The target is a bacterial BON domain-containing protein.

Target sequence: MDQKENQTDLKITQQIRQSVMADGSLSFTAKNVKIITAGGKVTLRGPVKTDAERSAIEAAARKVAGVSQVDNQIEVKK

Starting antibody Fv, numbered sequentially along each chain: VH: EVQLVESGGGLVQPGGSLRLSCAASGFIISKYNMHWVRQAPGKGLEWVASIIYKWGITSYADSVKGRFTISADTSKNTAYLQMNSLRAEDTAVYYCARLAIDFEDDPTETYWGQGTLVTVSS VL: DIQMTQSPSSLSASVGDRVTITCRASQSIGDDEAWYQQKPGKAPKLLIYSDDDLQSGVPSRFSGSRSGTDFTLTISSLQPEDFATYYCQQRSYLPFTFGQGTKVEIK

Modelled complex:
């Protein structure tokens, strides 16, 4: 699933990405999670190593202005 | 056939600069993560830098942070390592590598160049 | 940064011996650990990824295992072509770090 071109949605995705990249506690795997925003709905997809990582990425997404909904499809794998 | 060829190594004085090149063939480098790993004479492997093209992210070992810059020129299918403020401890063979670390990568697609020697000596 | 403490730093063994090399991570890294073989003048060669998965084309005498933060490379019956230096690597967190290496010499 690819990010659609929409300036507001693109800014949301970029802000979430920046927050995730800045978090030194997140593994390389967690930093590669897909982040897709459409109409203020954020979809999170891919593997992480722990439930803590899954929760941290969702929290980062929810803090961004303009996010109305988070669909957390992240899977915890080893 | 995938190949990585490093160049640009040589003798340089402390405080000097050098730019290493990693010419890629058989794949488009902007679709993969690229890495530089170095090995001082008689010593072990040390990761130096990575570029994650998909997200526009670079990362560096603490020993080189602020002095080295990893980049790429997609028109030349070439990755670069700009090394500034060189010190004697930077003397090493520098390898570029495409490492299959991402969860979407095929592990059988791990490739290393043959390395280029950088000697930092007065 | 995650330190990978590898032991021994060197060993000597005879053809046919069972060889074990260990690597300990300074914190939990899960299963993103790899083993490389390096011969003089050559680039490293991937042997094992994800703790215990054998890279294609690597002989089955090589195996890997994990117990918590301890990782092991085993060569079940050492061959003359196995003299080399072996490195572990964690690939879970940046910076990706290597062990200091184990030189295996054939008697």
């Amino acid at each position: 699933m690819d990010q659609k071109e929409n300036q507001t949605d693109l800014k949301i995705t970029q802000q979430i990405r920046q927050s995730v990249m800045a978090d030194g506690s997140l593994s390389f795997t967690a930093k590669n999670v897909k982040i897709i925003t459409a109409g203020g709905k954020v979809t999170l997809r891919g593997p992480v190593k722990t439930d803590a990582e899954r929760s941290a990425i969702e929290a980062a997404a929810r803090k961004v202005a303009g996010v109305s909904q988070v669909d957390n499809q992240i899977e915890v794998k080893k | 056939e995938v190949q990585l060829v490093e160049s640009g190594g040589g003798l340089v004085q402390p405080g000097g600069s050098l730019r290493l090149s990693c010419a890629a063939s058989g794949f488009i480098i902007s679709k993969y993560n690229m890495h530089w790993v170095r090995q001082a004479p008689g010593k072990g492997l040390e990761w130096v830098a990575s570029i994650i093209y998909k997200w526009g992210i670079t990362s560096y070992a603490d020993s080189v942070k602020g002095r080295f810059t990893i980049s790429a020129d997609t028109s030349k299918n070439t990755a670069y390592l700009q090394m500034n403020s060189l010190r004697a401890e930077d003397t090493a063979v520098y390898y570029c590598a495409r490492l299959a670390i991402d969860f979407e990568d095929d592990p059988t697609e791990t490739y290393w160049g043959q390395g280029t020697l950088v000697t930092v000596s007065s | 940064d995650i330190q990978m403490t590898q032991s021994p730093s060197s060993l000597s063994a005879s053809v046919g011996d069972r060889v074990t090399i260990t690597c300990r991570a300074s914190q939990s890294i899960g299963d993103d650990e790899a083993w490389y073989q390096q011969k003089p003048g050559k680039a490293p060669k991937l042997l094992i990824y994800s703790d215990d998965d054998l890279q294609s084309g690597v002989p089955s005498r090589f195996s890997g295992s994990r117990s918590g933060t301890d990782f092991t490379l085993t060569i079940s019956s050492l061959q003359p072509e196995d003299f080399a230096t072996y490195y572990c690597q964690q690939r879970s967190y940046l910076p990706f770090t290597f062990g200091q290496g184990t030189k295996v010499e054939i008697k």

Every structure and effect here comes from computational prediction, and none has been confirmed by experiment.

The first variant is heavy Ser30Arg, in CDR-H1. The starting design, our initial reference, has no reliable pose, so the serine has no assignable contacts. Predicted affinity is maintained. The complex remains uncertain, and the edit is dropped.

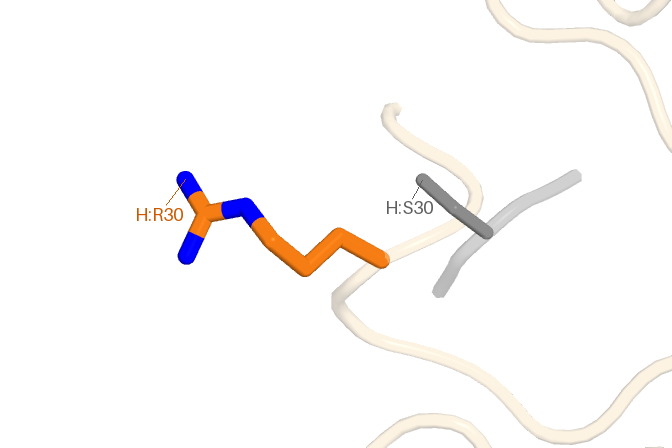
Heavy Ser30Arg, with the old side chain gray and the new one orange; target residues, blue elsewhere, are too distant to be drawn. In every panel, a dashed line is a polar contact in that particular model; only those that persist from model to model count as bonds in the text.

Next comes heavy Trp55Asp/Ile57Gly in CDR-H2 with light Tyr93Lys in CDR-L3, again with no known contacts to compare. Predicted binding goes up, and this becomes the reference. A pose emerges in which heavy Asp55 grazes target Gln14, heavy Gly57 brushes target Arg17 and Met21, and light Lys93 skims target Gly24 through Phe28. Shedding bulk may let CDR-H2 approach the target's helix, though no single edit can be credited.

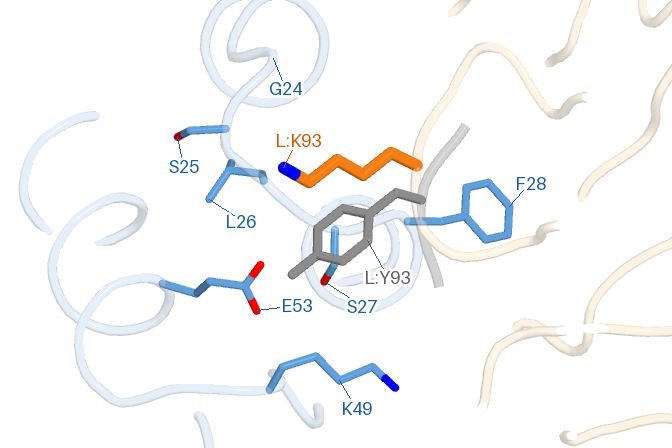
Light Tyr93Lys beside target Gly24 through Phe28, Lys49 and Glu53.

Light Asp32Trp replaces a CDR-L1 residue that forms a salt bridge with target Lys49. Modelled in complex, this variant is seemingly a weaker binder and is set aside. The tryptophan lies against target Thr29 and Lys49, but that packing apparently cannot repay the lost charge pair.

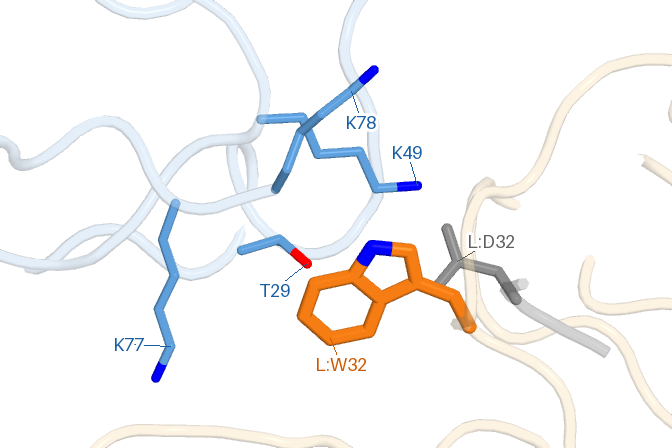
Light Asp32Trp with target Thr29, Lys49, Lys77 and Lys78.

Light Arg91Trp/Lys93Leu/Phe96His reworks CDR-L3, where Phe96 rests on target Phe28 and the other two only brush that region. Affinity is computed to hold level, so the reference stands. The new residues make much the same contacts, although heavy Ile52 loses its packing on target Phe28. Histidine may serve because it still offers a flat ring.

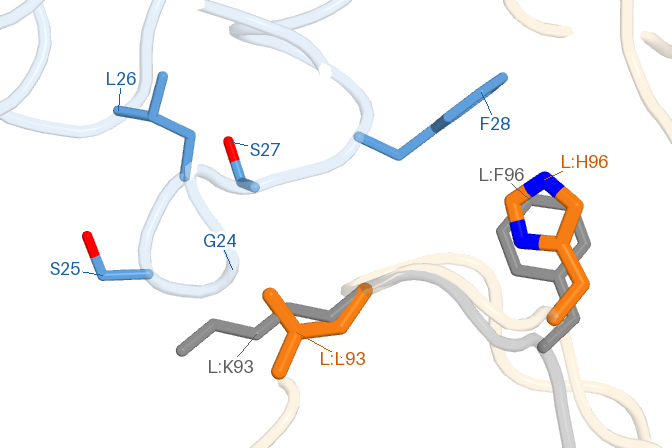
Light Lys93Leu/Phe96His along target Gly24 through Phe28.

Light Asp32Arg/Leu94Val changes the partner of target Lys49 and a CDR-L3 leucine that leans on target Phe28. Predicted binding goes down sharply, and the pair is discarded. No dependable pose remains. A positive charge facing lysine is a likely culprit, but the shorter valine could also contribute.

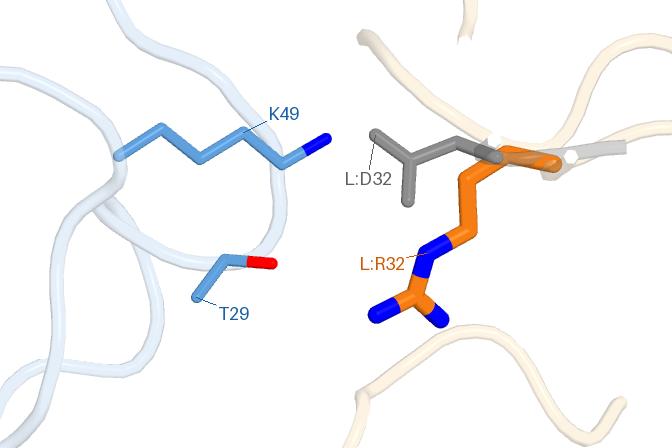
Light Asp32Arg near target Thr29 and Lys49.

Heavy Phe103Gly removes a CDR-H3 ring that sits against target Lys34. The modelled variant is seemingly a stronger binder and becomes the reference. Glycine only grazes target Pro47, and heavy Tyr53 loses a hydrogen bond to the backbone of target Asn32. The contacts do not explain the gain; perhaps the loop settles more easily with less bulk.

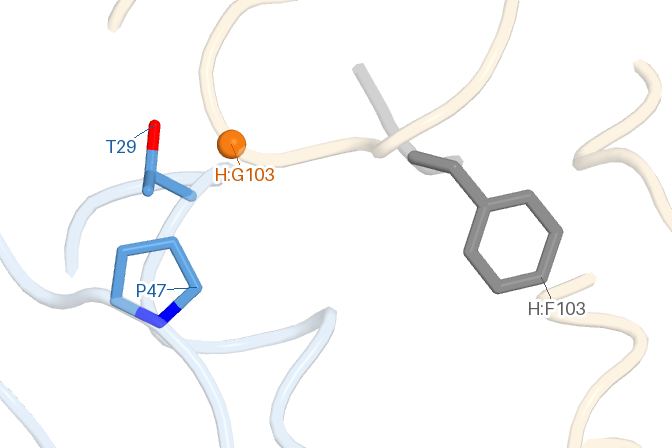
Heavy Phe103Gly near target Thr29 and Pro47, with the old binder laid onto the new pose.

Light Asp32Ala strips the carboxylate from the salt bridge to target Lys49. Predicted affinity worsens greatly, and the aspartate stays. The complex can no longer be placed with confidence. This lone edit adds neither bulk nor repulsion, so the charge pair itself appears to matter. Tryptophan probably cost less because it offered packing in exchange.

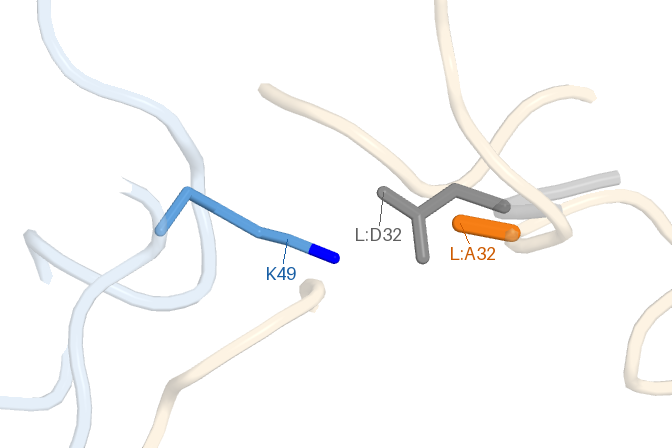
Light Asp32Ala and target Lys49, with the variant laid onto the earlier pose.

Heavy Ile52Leu/Gly57Asn returns to CDR-H2, where Ile52 contacts target Met21 and Phe28, and Gly57 lies lightly against target Arg17 and Met21. Computed binding falls steeply, and neither edit is kept. The pose becomes unreliable. Leucine branches differently from isoleucine, and asparagine may crowd the helix; either could be responsible.

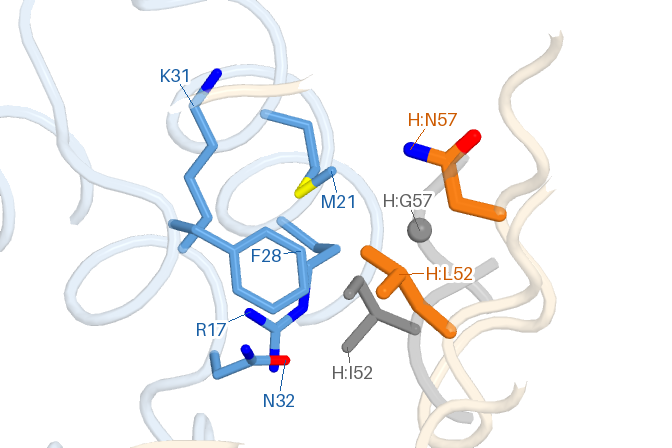
Heavy Ile52Leu/Gly57Asn with target Arg17, Met21, Phe28, Lys31 and Asn32.

Heavy Ile52Met with light Phe96Val alters two residues that both press on target Phe28. The variant looks a much weaker binder in the model and is rejected. It has no settled pose. Both replacements are hydrophobic, which suggests that shape matters around this ring, though their effects cannot be separated.

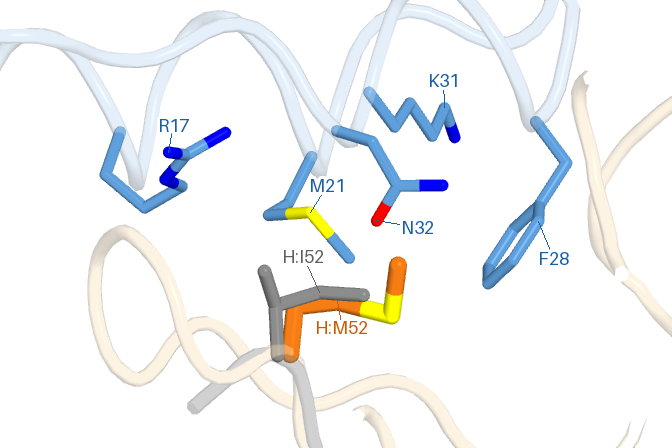
Heavy Ile52Met with target Arg17, Met21, Phe28, Lys31 and Asn32, the variant laid onto the earlier pose.

Heavy Gly103Leu puts a side chain on the CDR-H3 residue that skims target Pro47. Expected affinity worsens markedly, so glycine remains. Leucine packs against target Asn32, and heavy Glu104 gains contact with target Pro47, yet added contact does not ensure a better fit. Glycine outperforms both phenylalanine and leucine, suggesting a need for room or backbone flexibility.

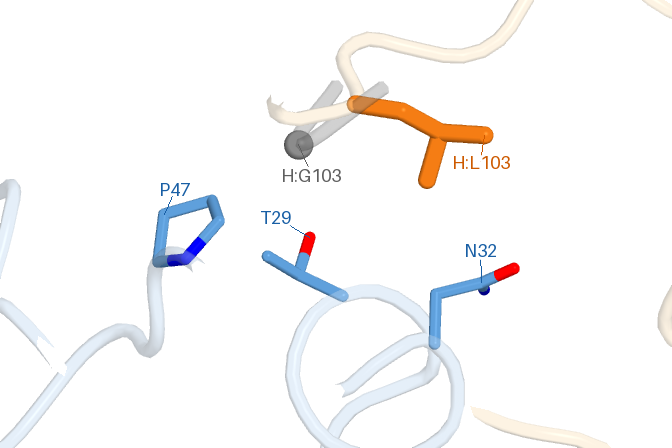
Heavy Gly103Leu with target Thr29, Asn32 and Pro47.

Heavy His35Tyr joins light Asp32Gln/Lys93Leu. The CDR-H1 histidine rests on target Phe28, the aspartate pairs with target Lys49, and the lysine brushes target Gly24 through Phe28. Predicted binding drops a long way, and the reference is unchanged. No trustworthy pose survives. Light Leu93 was tolerated in an earlier combination, so suspicion falls on the lost charge and the larger tyrosine.

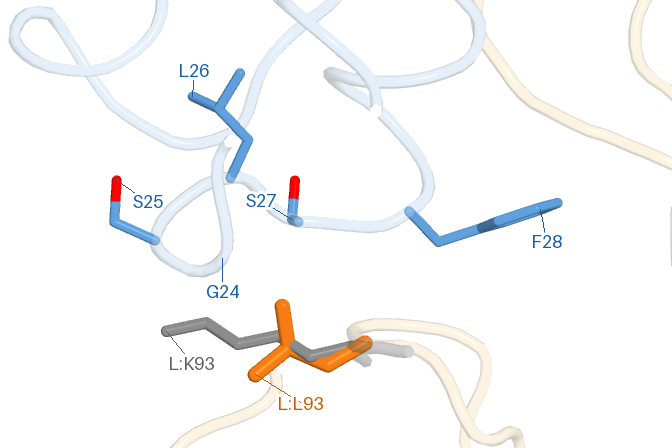
Light Lys93Leu beside target Gly24 through Phe28.

Heavy Gly57Lys lengthens the CDR-H2 residue that just reaches target Arg17 and Met21. In the model this is seemingly a far weaker binder, and it is dropped. The pose is again uncertain. Lysine may be repelled by the arginine, but the isoleucine and asparagine designs also lack a firm pose, so limited space is a plausible common cause.

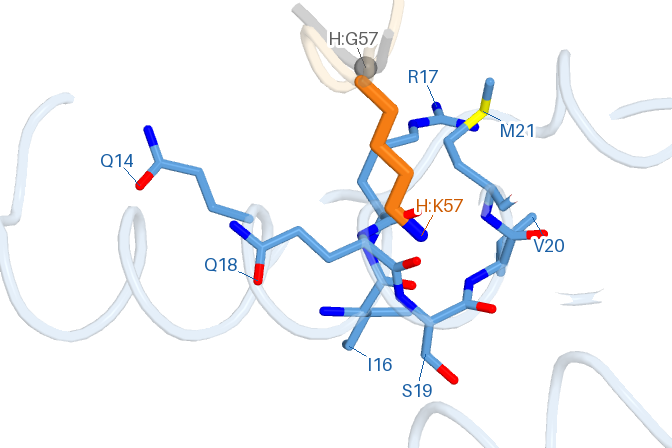
Heavy Gly57Lys by target Gln14 and Ile16 through Met21, with the variant laid onto the earlier pose.

Light Ser92Tyr changes a CDR-L3 residue whose backbone hydrogen-bonds to that of target Phe28. Predicted affinity improves, giving a new reference. Tyrosine keeps that bond and adds packing against target Ser27 and Lys49, while heavy Asp106 gains a hydrogen bond to target Asn32. The ring probably covers surface that serine could not reach, without disturbing the main chain.

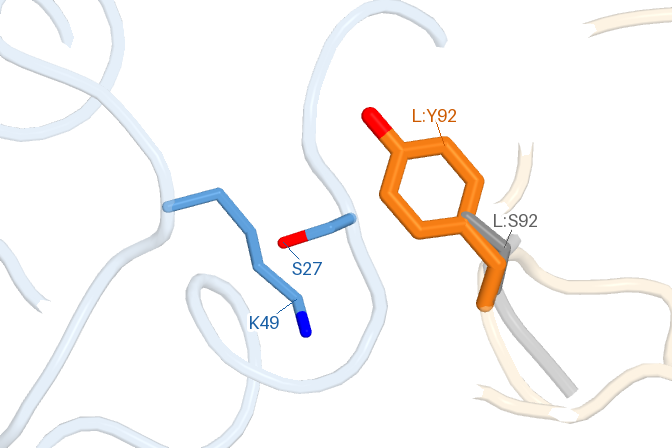
Light Ser92Tyr with target Ser27 and Lys49.

Heavy Lys54Leu/Ile101Leu is combined with light Phe96Val. In CDR-H2, the lysine hydrogen-bonds to the side chain and backbone of target Asn32 and lies against it and target Lys34. The CDR-H3 isoleucine contacts target Phe28 and Asn32, and the phenylalanine also meets Phe28. Modelled binding goes down heavily, and all three edits are abandoned. The pose cannot be established. Leucine lacks lysine's hydrogen-bonding group, and light Val96 has now accompanied another large loss, but neither is tested alone.

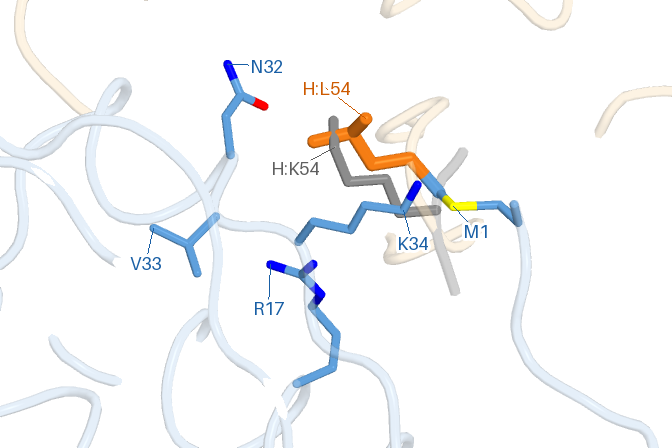
Heavy Lys54Leu with target Met1, Arg17 and Asn32 through Lys34.

Heavy Ile101Val/Asp106Glu makes conservative changes in CDR-H3, where the isoleucine sits on target Phe28 and Asn32 and the aspartate hydrogen-bonds to that asparagine. The modelled complex suggests a stronger binder, which takes over as the reference. Valine keeps both packing contacts, whereas glutamate only grazes target Asn32. That hydrogen bond seems dispensable, and the contacts leave the gain unexplained.

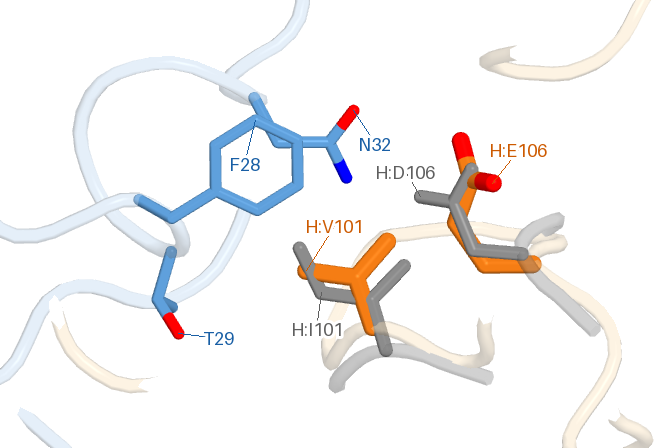
Heavy Ile101Val/Asp106Glu with target Phe28, Thr29 and Asn32.

Heavy Tyr53Pro/Asp102Glu comes with light Gly30Asp. The CDR-H2 tyrosine and CDR-L1 glycine make no lasting target contact, while the backbone of heavy Asp102, in CDR-H3, hydrogen-bonds to target Asn32. Computed affinity worsens, and the reference holds. Heavy Glu102 pairs with target Arg17 and rests on target Lys34, light Asp30 pairs with target Lys49, and the proline makes no steady contact. However, the backbone bond disappears, heavy Ile52 and Val101 stop packing on target Phe28, and light Asp31 loses its salt bridge to target Lys78. The new charge pairs apparently cannot offset those losses.

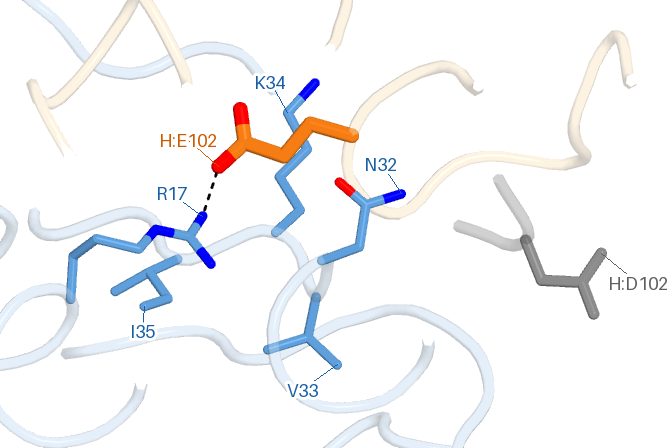
Heavy Asp102Glu with target Arg17 and Asn32 through Ile35, the old binder laid onto the new pose.

Heavy Asn33Ser shortens a CDR-H1 residue that hydrogen-bonds to target Asn32. Predicted binding stays put, and the edit is not adopted. Serine merely brushes target Phe28 and Asn32. Heavy Ile52 gains packing on target Lys31, and heavy Tyr53 reaches target Arg17 and bonds to the Asn32 backbone. Meanwhile, heavy Val101 and light Lys93 lose packing on target Asn32 and Leu26, respectively. The exchanges seem to cancel.

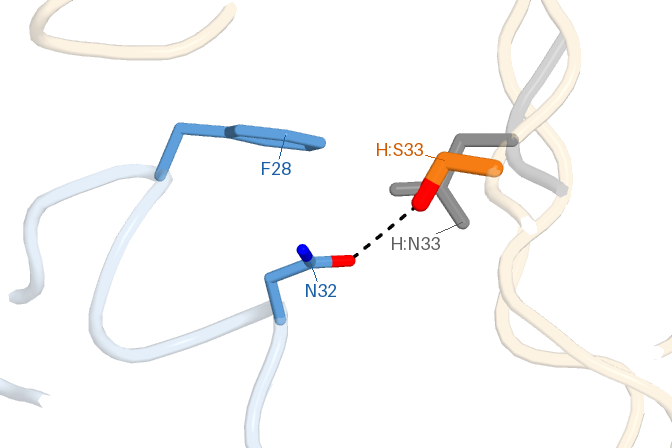
Heavy Asn33Ser with target Phe28 and Asn32.

The best design carries heavy Trp55Asp/Ile57Gly/Ile101Val/Phe103Gly/Asp106Glu and light Ser92Tyr/Tyr93Lys. It has a confident pose and is predicted to bind far better than the start.

Final sequence: VH: EVQLVESGGGLVQPGGSLRLSCAASGFIISKYNMHWVRQAPGKGLEWVASIIYKDGGTSYADSVKGRFTISADTSKNTAYLQMNSLRAEDTAVYYCARLAVDGEDEPTETYWGQGTLVTVSS VL: DIQMTQSPSSLSASVGDRVTITCRASQSIGDDEAWYQQKPGKAPKLLIYSDDDLQSGVPSRFSGSRSGTDFTLTISSLQPEDFATYYCQQRYKLPFTFGQGTKVEIK

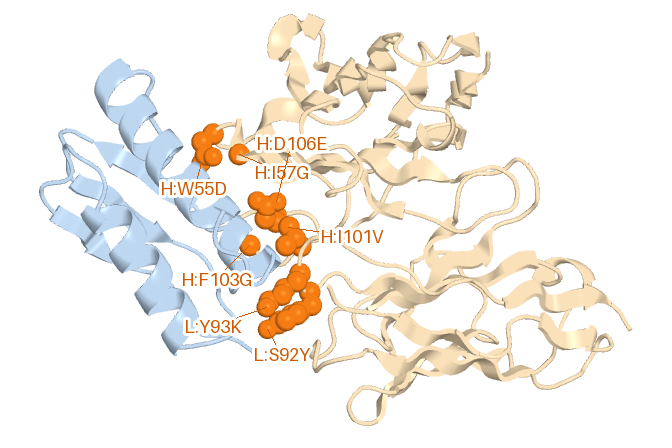
The final complex, with the target pale blue, the binder pale orange and side chains that differ from the start as orange spheres.

For this target, the predictions favor a snug pocket of rings and branched hydrophobic side chains around its Phe28, formed by heavy His35, Ile52 and Val101 and light Leu94 and Phe96. Light Tyr92 adds a backbone hydrogen bond there and lays its ring against target Ser27 and Lys49. Target Asn32 takes polar partners, here heavy Asn33, Lys54 and the backbone of Asp102, although position 33 also tolerates serine.

Around this core, acidic side chains meet the target's positive charges: heavy Asp55 with Arg17, heavy Glu104 with Arg45, light Asp31 with Lys78 and, best supported, light Asp32 with Lys49. The models prefer glycine at heavy 57 and 103. They argue against adding bulk at those positions, removing the charge at light 32, or gaining peripheral salt bridges at the expense of packing on target Phe28.